# Variants of a minibinder against a Triticinae RNase H type-1 domain-containing protein

The target was an RNase H type-1 domain-containing protein from Triticinae.

Target sequence: MAGWVKLNTDGSFAVNGTAGAGMVLRDDKGNVIYSACRELFSCREILEAELCACMEGLSFAIQRSDLPIIIEMDSIIAVKLIQAMDIDRSIYSSLVKEIRHLMSLRDSCITHINRTQNKVCDSLAKFARQEGRTMTWVGSGPSVSLELAEADCMDIEI

Starting binder sequence: NRREDREAFDKMVRELKRVAEENGLSASVDEDEEKRITTIDVRDASGKIRLRIKIFEAPGGPNIPVPATKYIDQLKLDIVFLARALAAAA

A model of the two together, with the target as the first chain:
Amino acid sequence: MAGWVKLNTDGSFAVNGTAGAGMVLRDDKGNVIYSACRELFSCREILEAELCACMEGLSFAIQRSDLPIIIEMDSIIAVKLIQAMDIDRSIYSSLVKEIRHLMSLRDSCITHINRTQNKVCDSLAKFARQEGRTMTWVGSGPSVSLELAEADCMDIEI
Amino acid sequence: NRREDREAFDKMVRELKRVAEENGLSASVDEDEEKRITTIDVRDASGKIRLRIKIFEAPGGPNIPVPATKYIDQLKLDIVFLARALAAAA
């Protein structure tokens, strides 16, 4: 969509209690503007990791652009929780409320995408979780997939 | 002004290192002048990298990544949040 930035996010959670977030911000021509992966602490399960990733990614995008934001996630449950018009009564109501607040700071919309359309964020989230490492890429540079290969991350299709 | 931009960048890097050290972490900086990349690695007490910041210089300005200095407050918060999270998990 012309004049909009696109934010992709994904969460990763393992039974050992580790979690990670991946986020990529693209312009309306598809160029990666900024990207990050973050080690997440104190997540209880995958839905919480997905919601944390969305919240972190929105905060990330708002700080780096004044443009309207399309948010894409591969968790239909997370998307539906955020899109609901009424007060959220789930155990994640505080996260949902914060995400809705961040969305109100810009023209924004959120939509569900297939996991196969979100592979870069999936790789980023898994890397942060598995390595216990946060990475942020500031400014123009090599593709995120190249940086992950250089860091000896998992062989994940991007 | 490239000299002023370089001084601002160097100040940002020193400040990020100071914040890491004040919070019980260590920071190292690697500048690859050929590729125009600065890497800041923030390590926990075991020496493991827990945060890596890759800064790519803006086009047309070698050795002076001016856009990155706009994000110094966010980068400082990333370090503080990391330190607090590691302390709580210990």
């Amino acid at each position: 969509m012309a004049g909009w930035v696109k934010l992709n996010t994904d969460g990763s959670f393992a039974v050992n209690g580790t979690a990670g977030a991946g986020m990529v911000l693209r312009d309306d021509k598809g160029n990666v503007i900024y990207s990050a992966c973050r080690e997440l602490f104190s997540c209880r399960e995958i839905l919480e990791a997905e919601l944390c990733a969305c919240m972190e990614g929105l905060s990330f995008a708002i700080q780096r652009s004044d443009l309207p934001i399309i948010i894409e996630m591969d968790s239909i449950i997370a998307v539906k929780l955020i899109q609901a018009m009424d007060i959220d009564r789930s155990i994640y109501s505080s996260l949902v409320k914060e995400i809705r607040h961040l969305m109100s700071l810009r023209d924004s919309c959120i939509t569900h995408i297939n996991r196969t359309q979100n592979k870069v964020c999936d790789s980023l989230a898994k890397f942060a979780r598995q390595e216990g490492r946060t990475m942020t890429w500031v400014g123009s540079g090599p593709s995120v997939s190249l940086e992950l290969a250089e860091a000896d991350c998992m062989d994940i299709e991007i | 002004n490239r000299r002023e931009d370089r001084e601002a960048f160097d100040k940002m890097v020193r400040e990020l290192k100071r914040v890491a050290e004040e919070n019980g972490l260590s920071a190292s900086v690697d500048e690859d002048e050929e590729k125009r990349i600065t890497t800041i690695d923030v390590r926990d007490a075991s020496g493991k990298i827990r945060l890596r910041i890759k800064i790519f210089e803006a086009p047309g300005g070698p050795n002076i990544p001016v856009p990155a200095t706009k994000y110094i407050d966010q980068l400082k918060l990333d370090i503080v949040f990391l330190a607090r999270a590691l302390a709580a998990a210990a």

All structures and binding effects described here were computed with a model, not measured.

## 1. R52G/I53Y

The first candidate, R52G/I53Y, ranked far better than the starting design. Both positions lay in the binder's third strand, which paired with a target strand through backbone hydrogen bonds. Binder R52 had rested against target M135, but it also held a positive charge near target R133. Glycine gave up both contacts and kept the backbone bonds to target T134 and T136, while Y53 lay against target T136 as isoleucine had. Elsewhere, binder L86 lost contact with target F41.

Relief of charge repulsion was a plausible cause, although the tyrosine may also have contributed. Both mutations were carried forward, and this candidate became the reference, the best design so far.

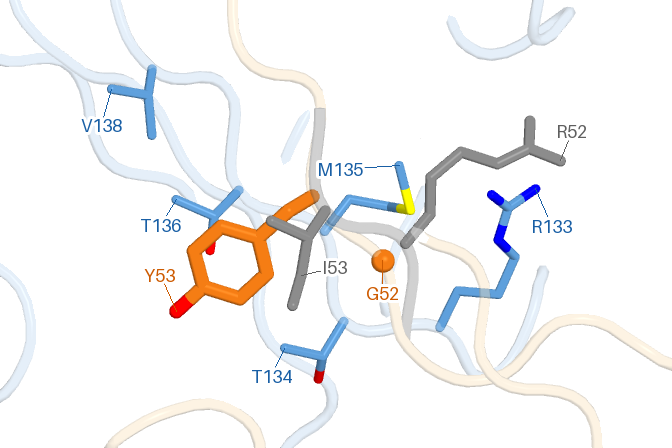
R52G/I53Y beside target R133, T134, M135, T136 and V138, with old side chains in gray, new ones in orange and target residues in blue. In every panel, a dashed line is a polar contact in that particular model; the text follows the consensus of the predictions, so the two can differ.

## 2. R50Q/G52V/D78Q

Computed binding went down with R50Q/G52V/D78Q. In the third strand, binder R50 had formed a salt bridge with target E39 and a hydrogen bond to the backbone of target G132; glutamine kept only the strand pairing. In the binder's second helix, D78Q exchanged a salt bridge with target R38 for hydrogen bonds to target Y34 and T136 and contact with target F60. V52 reached target M135.

The binder also shifted, losing contacts made by its K48 and I55. The new interactions apparently did not make up for those lost, and the reference stayed.

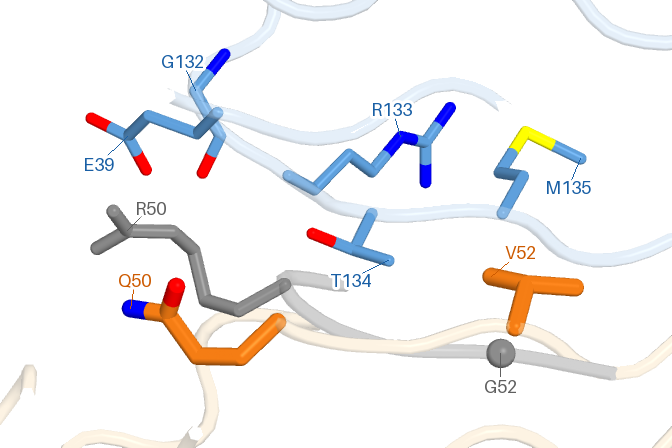
R50Q and G52V with target E39, G132, R133, T134 and M135.

## 3. R50Q/D78Q

R50Q/D78Q was disfavored by the calculation. Both salt bridges disappeared again, as did the bond to target G132. Binder Q78 merely leaned on target R38, and binder Q74 gained contact with target F60. Valine at position 52 was therefore not needed for a decline. The missing charge pairs were the likely cause, though their shares could not be separated, and neither mutation was kept.

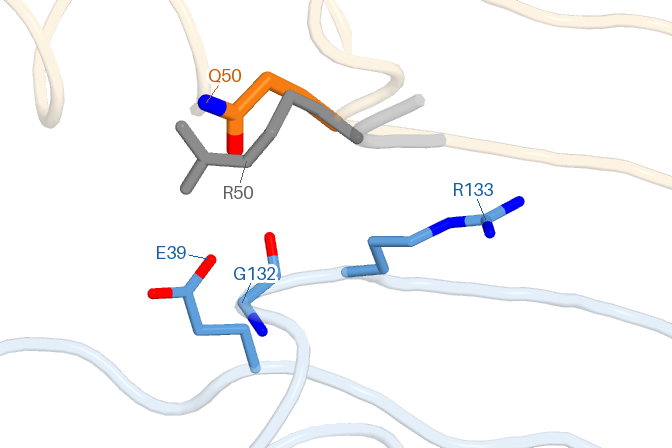
R50Q beside target E39, G132 and R133.

## 4. I37R/R50F

The predicted effect of I37R/R50F was strongly negative. The candidate could not be placed reliably on the target, so its contacts were unknown. In the reference, binder I37 sat in the second strand with no consistent target contact, whereas R50 engaged target E39 and G132. Phenylalanine can supply neither a charge nor a side-chain hydrogen bond, which made R50F the likelier cause, although I37R might have disturbed the binder's own fold.

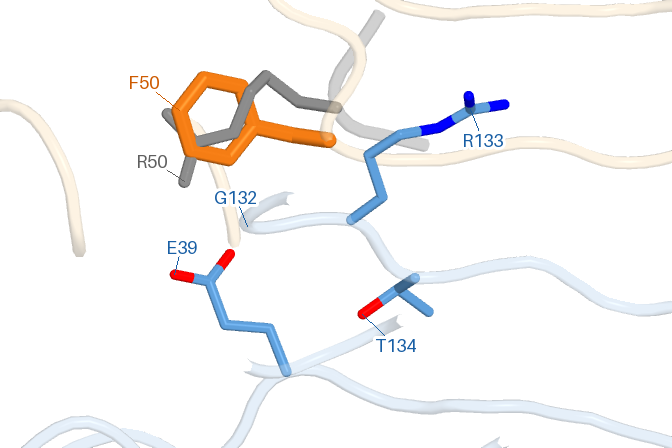
R50F laid onto the reference pose, near target E39, G132, R133 and T134.

## 5. R50F/G52Q/D78E

R50F/G52Q/D78E ranked far worse than the reference and gave no trustworthy bound structure. Phenylalanine again replaced the arginine that had paired with target E39. G52Q added a polar side chain within the paired strand, and D78E lengthened the acid that had faced target R38. Two steep declines sharing R50F cast suspicion on it, but neither tested it alone.

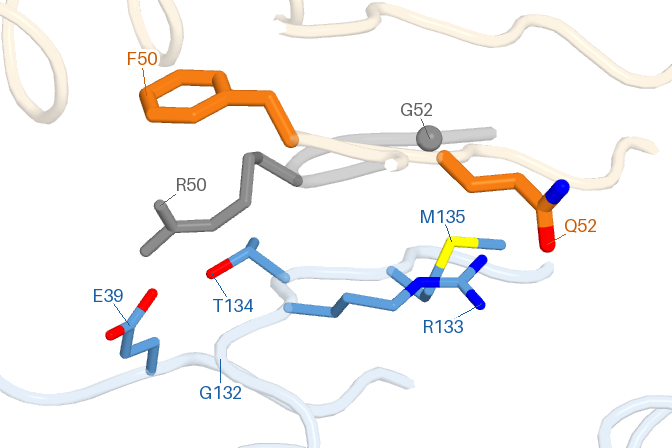
G52Q and R50F laid onto the reference pose, with target E39, G132, R133, T134 and M135.

## 6. K35R/A85L

The calculation disfavored K35R/A85L. Binder position 35, in a loop, made no lasting contact with the target as either lysine or arginine. Position 85, in the second helix, touched target F41 as both alanine and leucine. A larger hydrophobic residue can look attractive beside an aromatic ring, but it found no additional partner here. The contacts did not explain the decline, and both mutations were dropped.

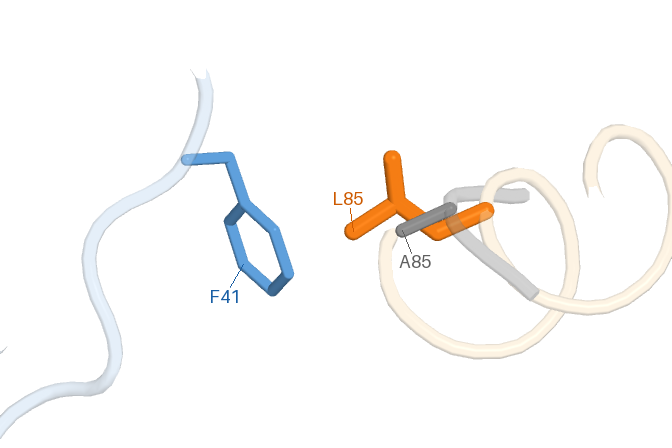
A85L next to target F41.

## 7. R50N

R50N was predicted to be very harmful, leaving the binder's placement uncertain. This single mutation showed that position 50 mattered in its own right. Asparagine is polar, but it is neutral and much shorter than arginine, so it probably could not replace the links to target E39 and G132. The candidates with the longer glutamine had fallen less steeply, suggesting that reach mattered along with charge, though they carried other mutations too.

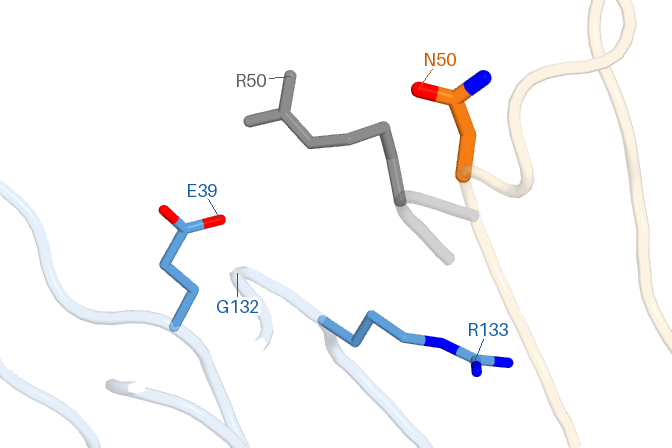
R50N with target E39, G132 and R133.

## 8. D78K

With D78K, computed binding dropped sharply, and no dependable complex emerged. The binder's aspartate had formed a salt bridge from the second helix to target R38. In the same arrangement, lysine would set a positive charge beside that arginine, presumably turning attraction into repulsion. That reading fit the milder declines of the candidates carrying neutral Q78.

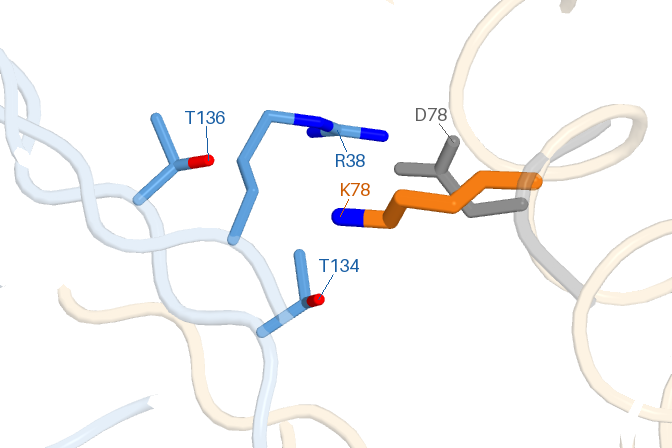
D78K laid onto the reference pose, near target R38, T134 and T136.

## 9. G52L

G52L was favored by the calculation. Leucine preserved the backbone bonds to target T134 and T136 and added a hydrophobic contact with target M135. The binder shifted, bringing its R43 against target I156 and its K48 against target R133, despite the like charges of the latter pair.

Leucine appeared to recover the packing of the original arginine without its charge. Valine had also reached target M135, but any benefit may have been masked by the accompanying R50Q/D78Q. The new reference carried L52 and Y53.

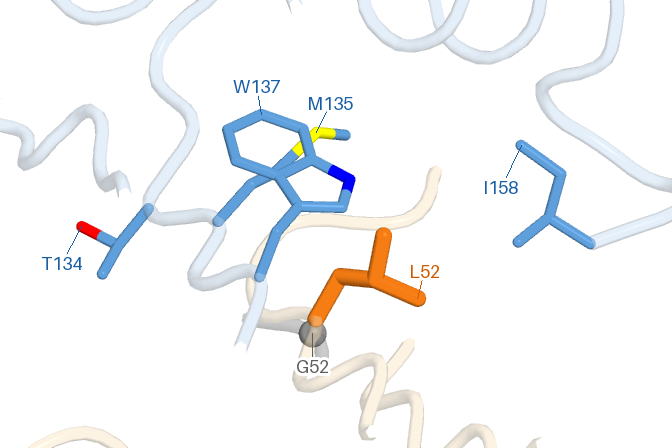
G52L among target T134, M135, W137 and I158.

## 10. F56N/N63P/I64P

The predicted effect of F56N/N63P/I64P was positive. In the third strand, binder F56 had lain across target W137 and the stretch from G139 to P142. Asparagine kept only the contact with target G139 and the backbone pairing with target V138.

In the following binder loop, P63 settled against target I33 and R64, where asparagine had found no stable partner. Binder position 64 traded contact with target S65 for a backbone hydrogen bond to target R64, and binder R43 left target I156. Prolines restrict a backbone and may have steadied the loop, but no single mutation could be credited. All three entered the reference.

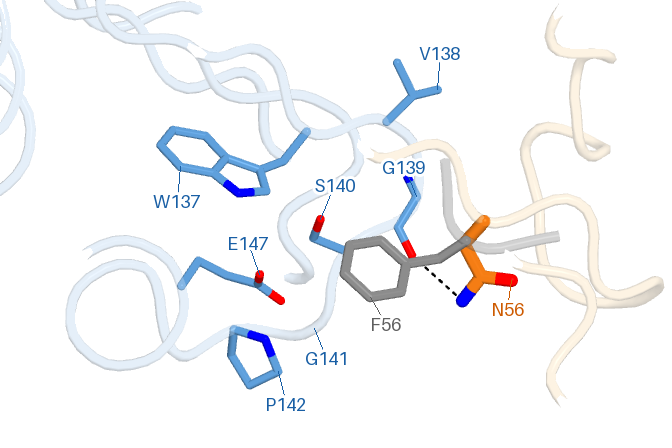
F56N beside target W137 through P142 and E147.

## 11. P63N

The reversion P63N was predicted to be harmless, ranking about level with the reference. Asparagine still touched target I33 but no longer target R64. Binder P64 also lost its backbone bond to that arginine, while binder P62 gained contact with target N31. Proline at position 63 thus seemed dispensable, and the preceding gain more likely came from F56N, I64P or both. The reference retained P63.

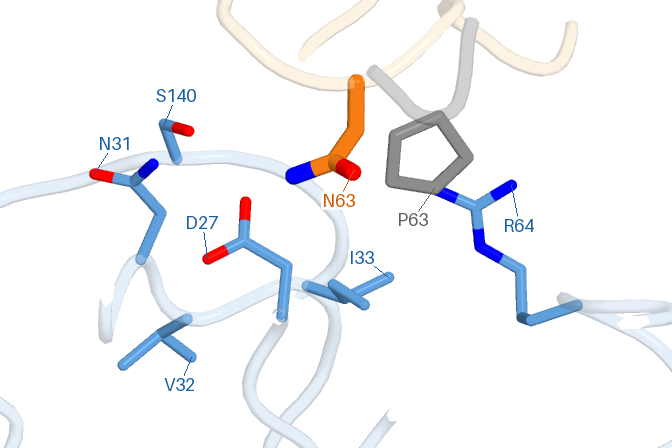
P63N with target D27, N31, V32, I33, R64 and S140.

## 12. R50K

R50K ranked worse than the reference. Lysine reproduced the salt bridge to target E39, the hydrogen bond to target G132 and the backbone pairing with target T134, so no missing contact accounted for the result. Arginine's flat guanidinium group may bridge two partners with better geometry than lysine's single amino group. Positive charge alone was not a full substitute, and R50 stayed.

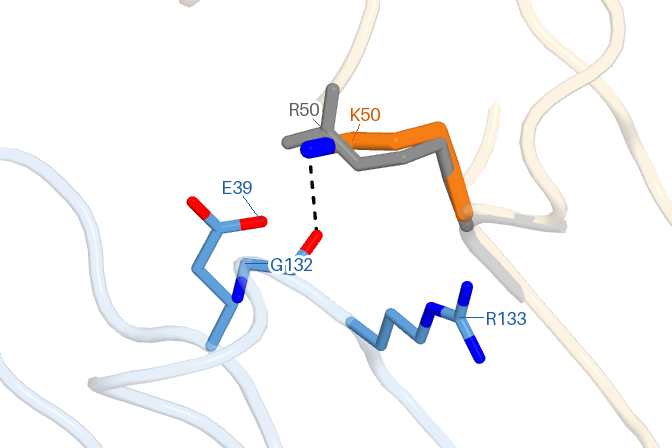
R50K beside target E39, G132 and R133.

## 13. K48G

K48G was strongly disfavored by the calculation, which settled on no reliable binding arrangement. From the loop before the third strand, binder K48 had hydrogen-bonded to the backbone of target E131 and lain along target R133. Glycine removed a like-charge pairing, but it also removed the side chain's useful contacts and probably loosened the loop. Thus an apparently unfavorable charge belonged to a residue worth keeping.

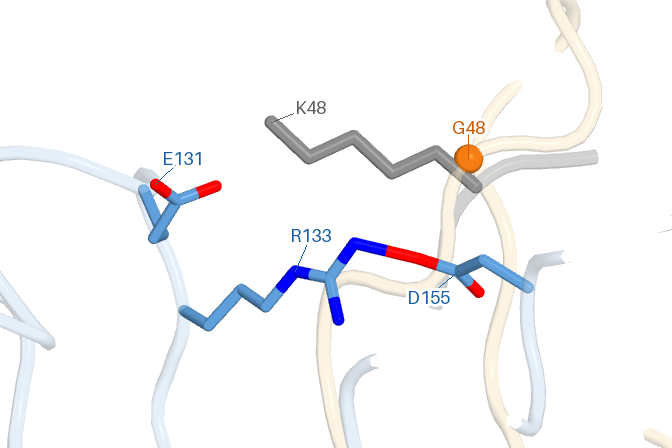
K48G laid onto the reference pose, near target E131, R133 and D155.

## 14. Y53T/P62R

Y53T/P62R lowered computed binding. Threonine still touched target T136 from the third strand, though with a smaller side chain. In the binder's loop, P62 had only grazed target D27 and I33, and arginine made no persistent contact. Next to it, binder P63 lost target I33, and binder P64 lost its bond to target R64. Either the missing aromatic ring or a disturbed loop could have been responsible, although that same bond had been lost harmlessly in candidate 11.

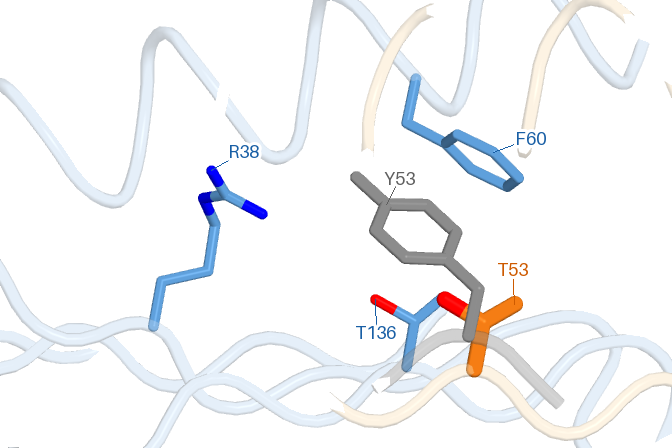
Y53T with target R38, F60 and T136.

## 15. Y53I/Y71A/Q74E

Y53I/Y71A/Q74E ranked far below the reference and could not be positioned with confidence. Binder Y53 had contacted target T136, while Y71 and Q74, in the second helix, had rested on target V138 and F60, respectively. The mutations removed two aromatic rings and introduced a charge at a position facing a hydrophobic side chain. Any of these could have contributed, and none was kept.

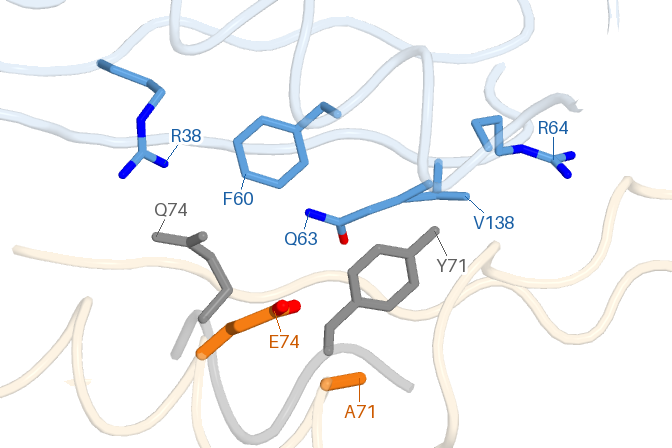
Q74E and Y71A laid onto the reference pose, with target R38, F60, Q63, R64 and V138.

## The final design

Candidate 10 was the overall best. It differed from the starting design by R52L/I53Y/F56N/N63P/I64P, ranked far better than it, and had a confidently predicted interface.

Final binder sequence: NRREDREAFDKMVRELKRVAEENGLSASVDEDEEKRITTIDVRDASGKIRLLYKINEAPGGPPPPVPATKYIDQLKLDIVFLARALAAAA

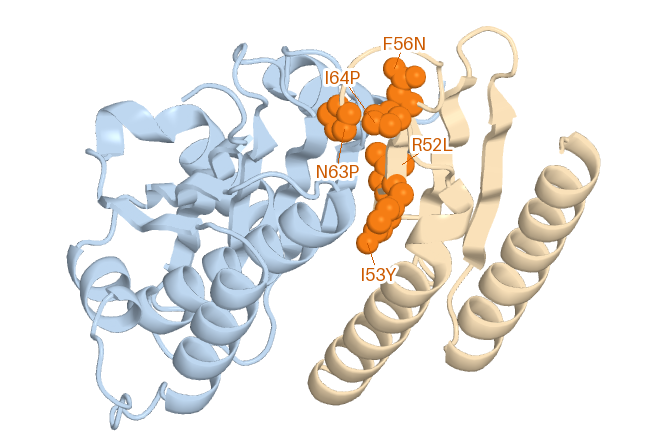
The whole final complex, with the target in pale blue, the binder in pale orange and side chains that differ from the start as orange spheres.

## What this target wants from a binder

The predictions favored a binder strand, spanning positions 50 to 56, whose backbone paired with target T134, T136 and V138. Around it, single mutations gave the clearest preferences: lysine at 48 reaching target E131, arginine at 50 for target E39 and G132, hydrophobic leucine at 52 over target M135, and aspartate at 78 opposite target R38. Binder K54 also formed salt bridges with target E147 and E150, but was never varied.

Evidence from combined mutations was less direct. It supported tyrosine at binder position 53, asparagine at 56 together with proline at 64, and keeping Y71, Q74 and A85 against target V138, F60 and F41, respectively. Binder position 63 accepted proline or asparagine about equally.

The predictions argued against replacing binder R50, even with lysine, reversing the charge at 78, or cutting K48 back to glycine. They also suggested avoiding a positive side chain at binder position 52, close to target R133.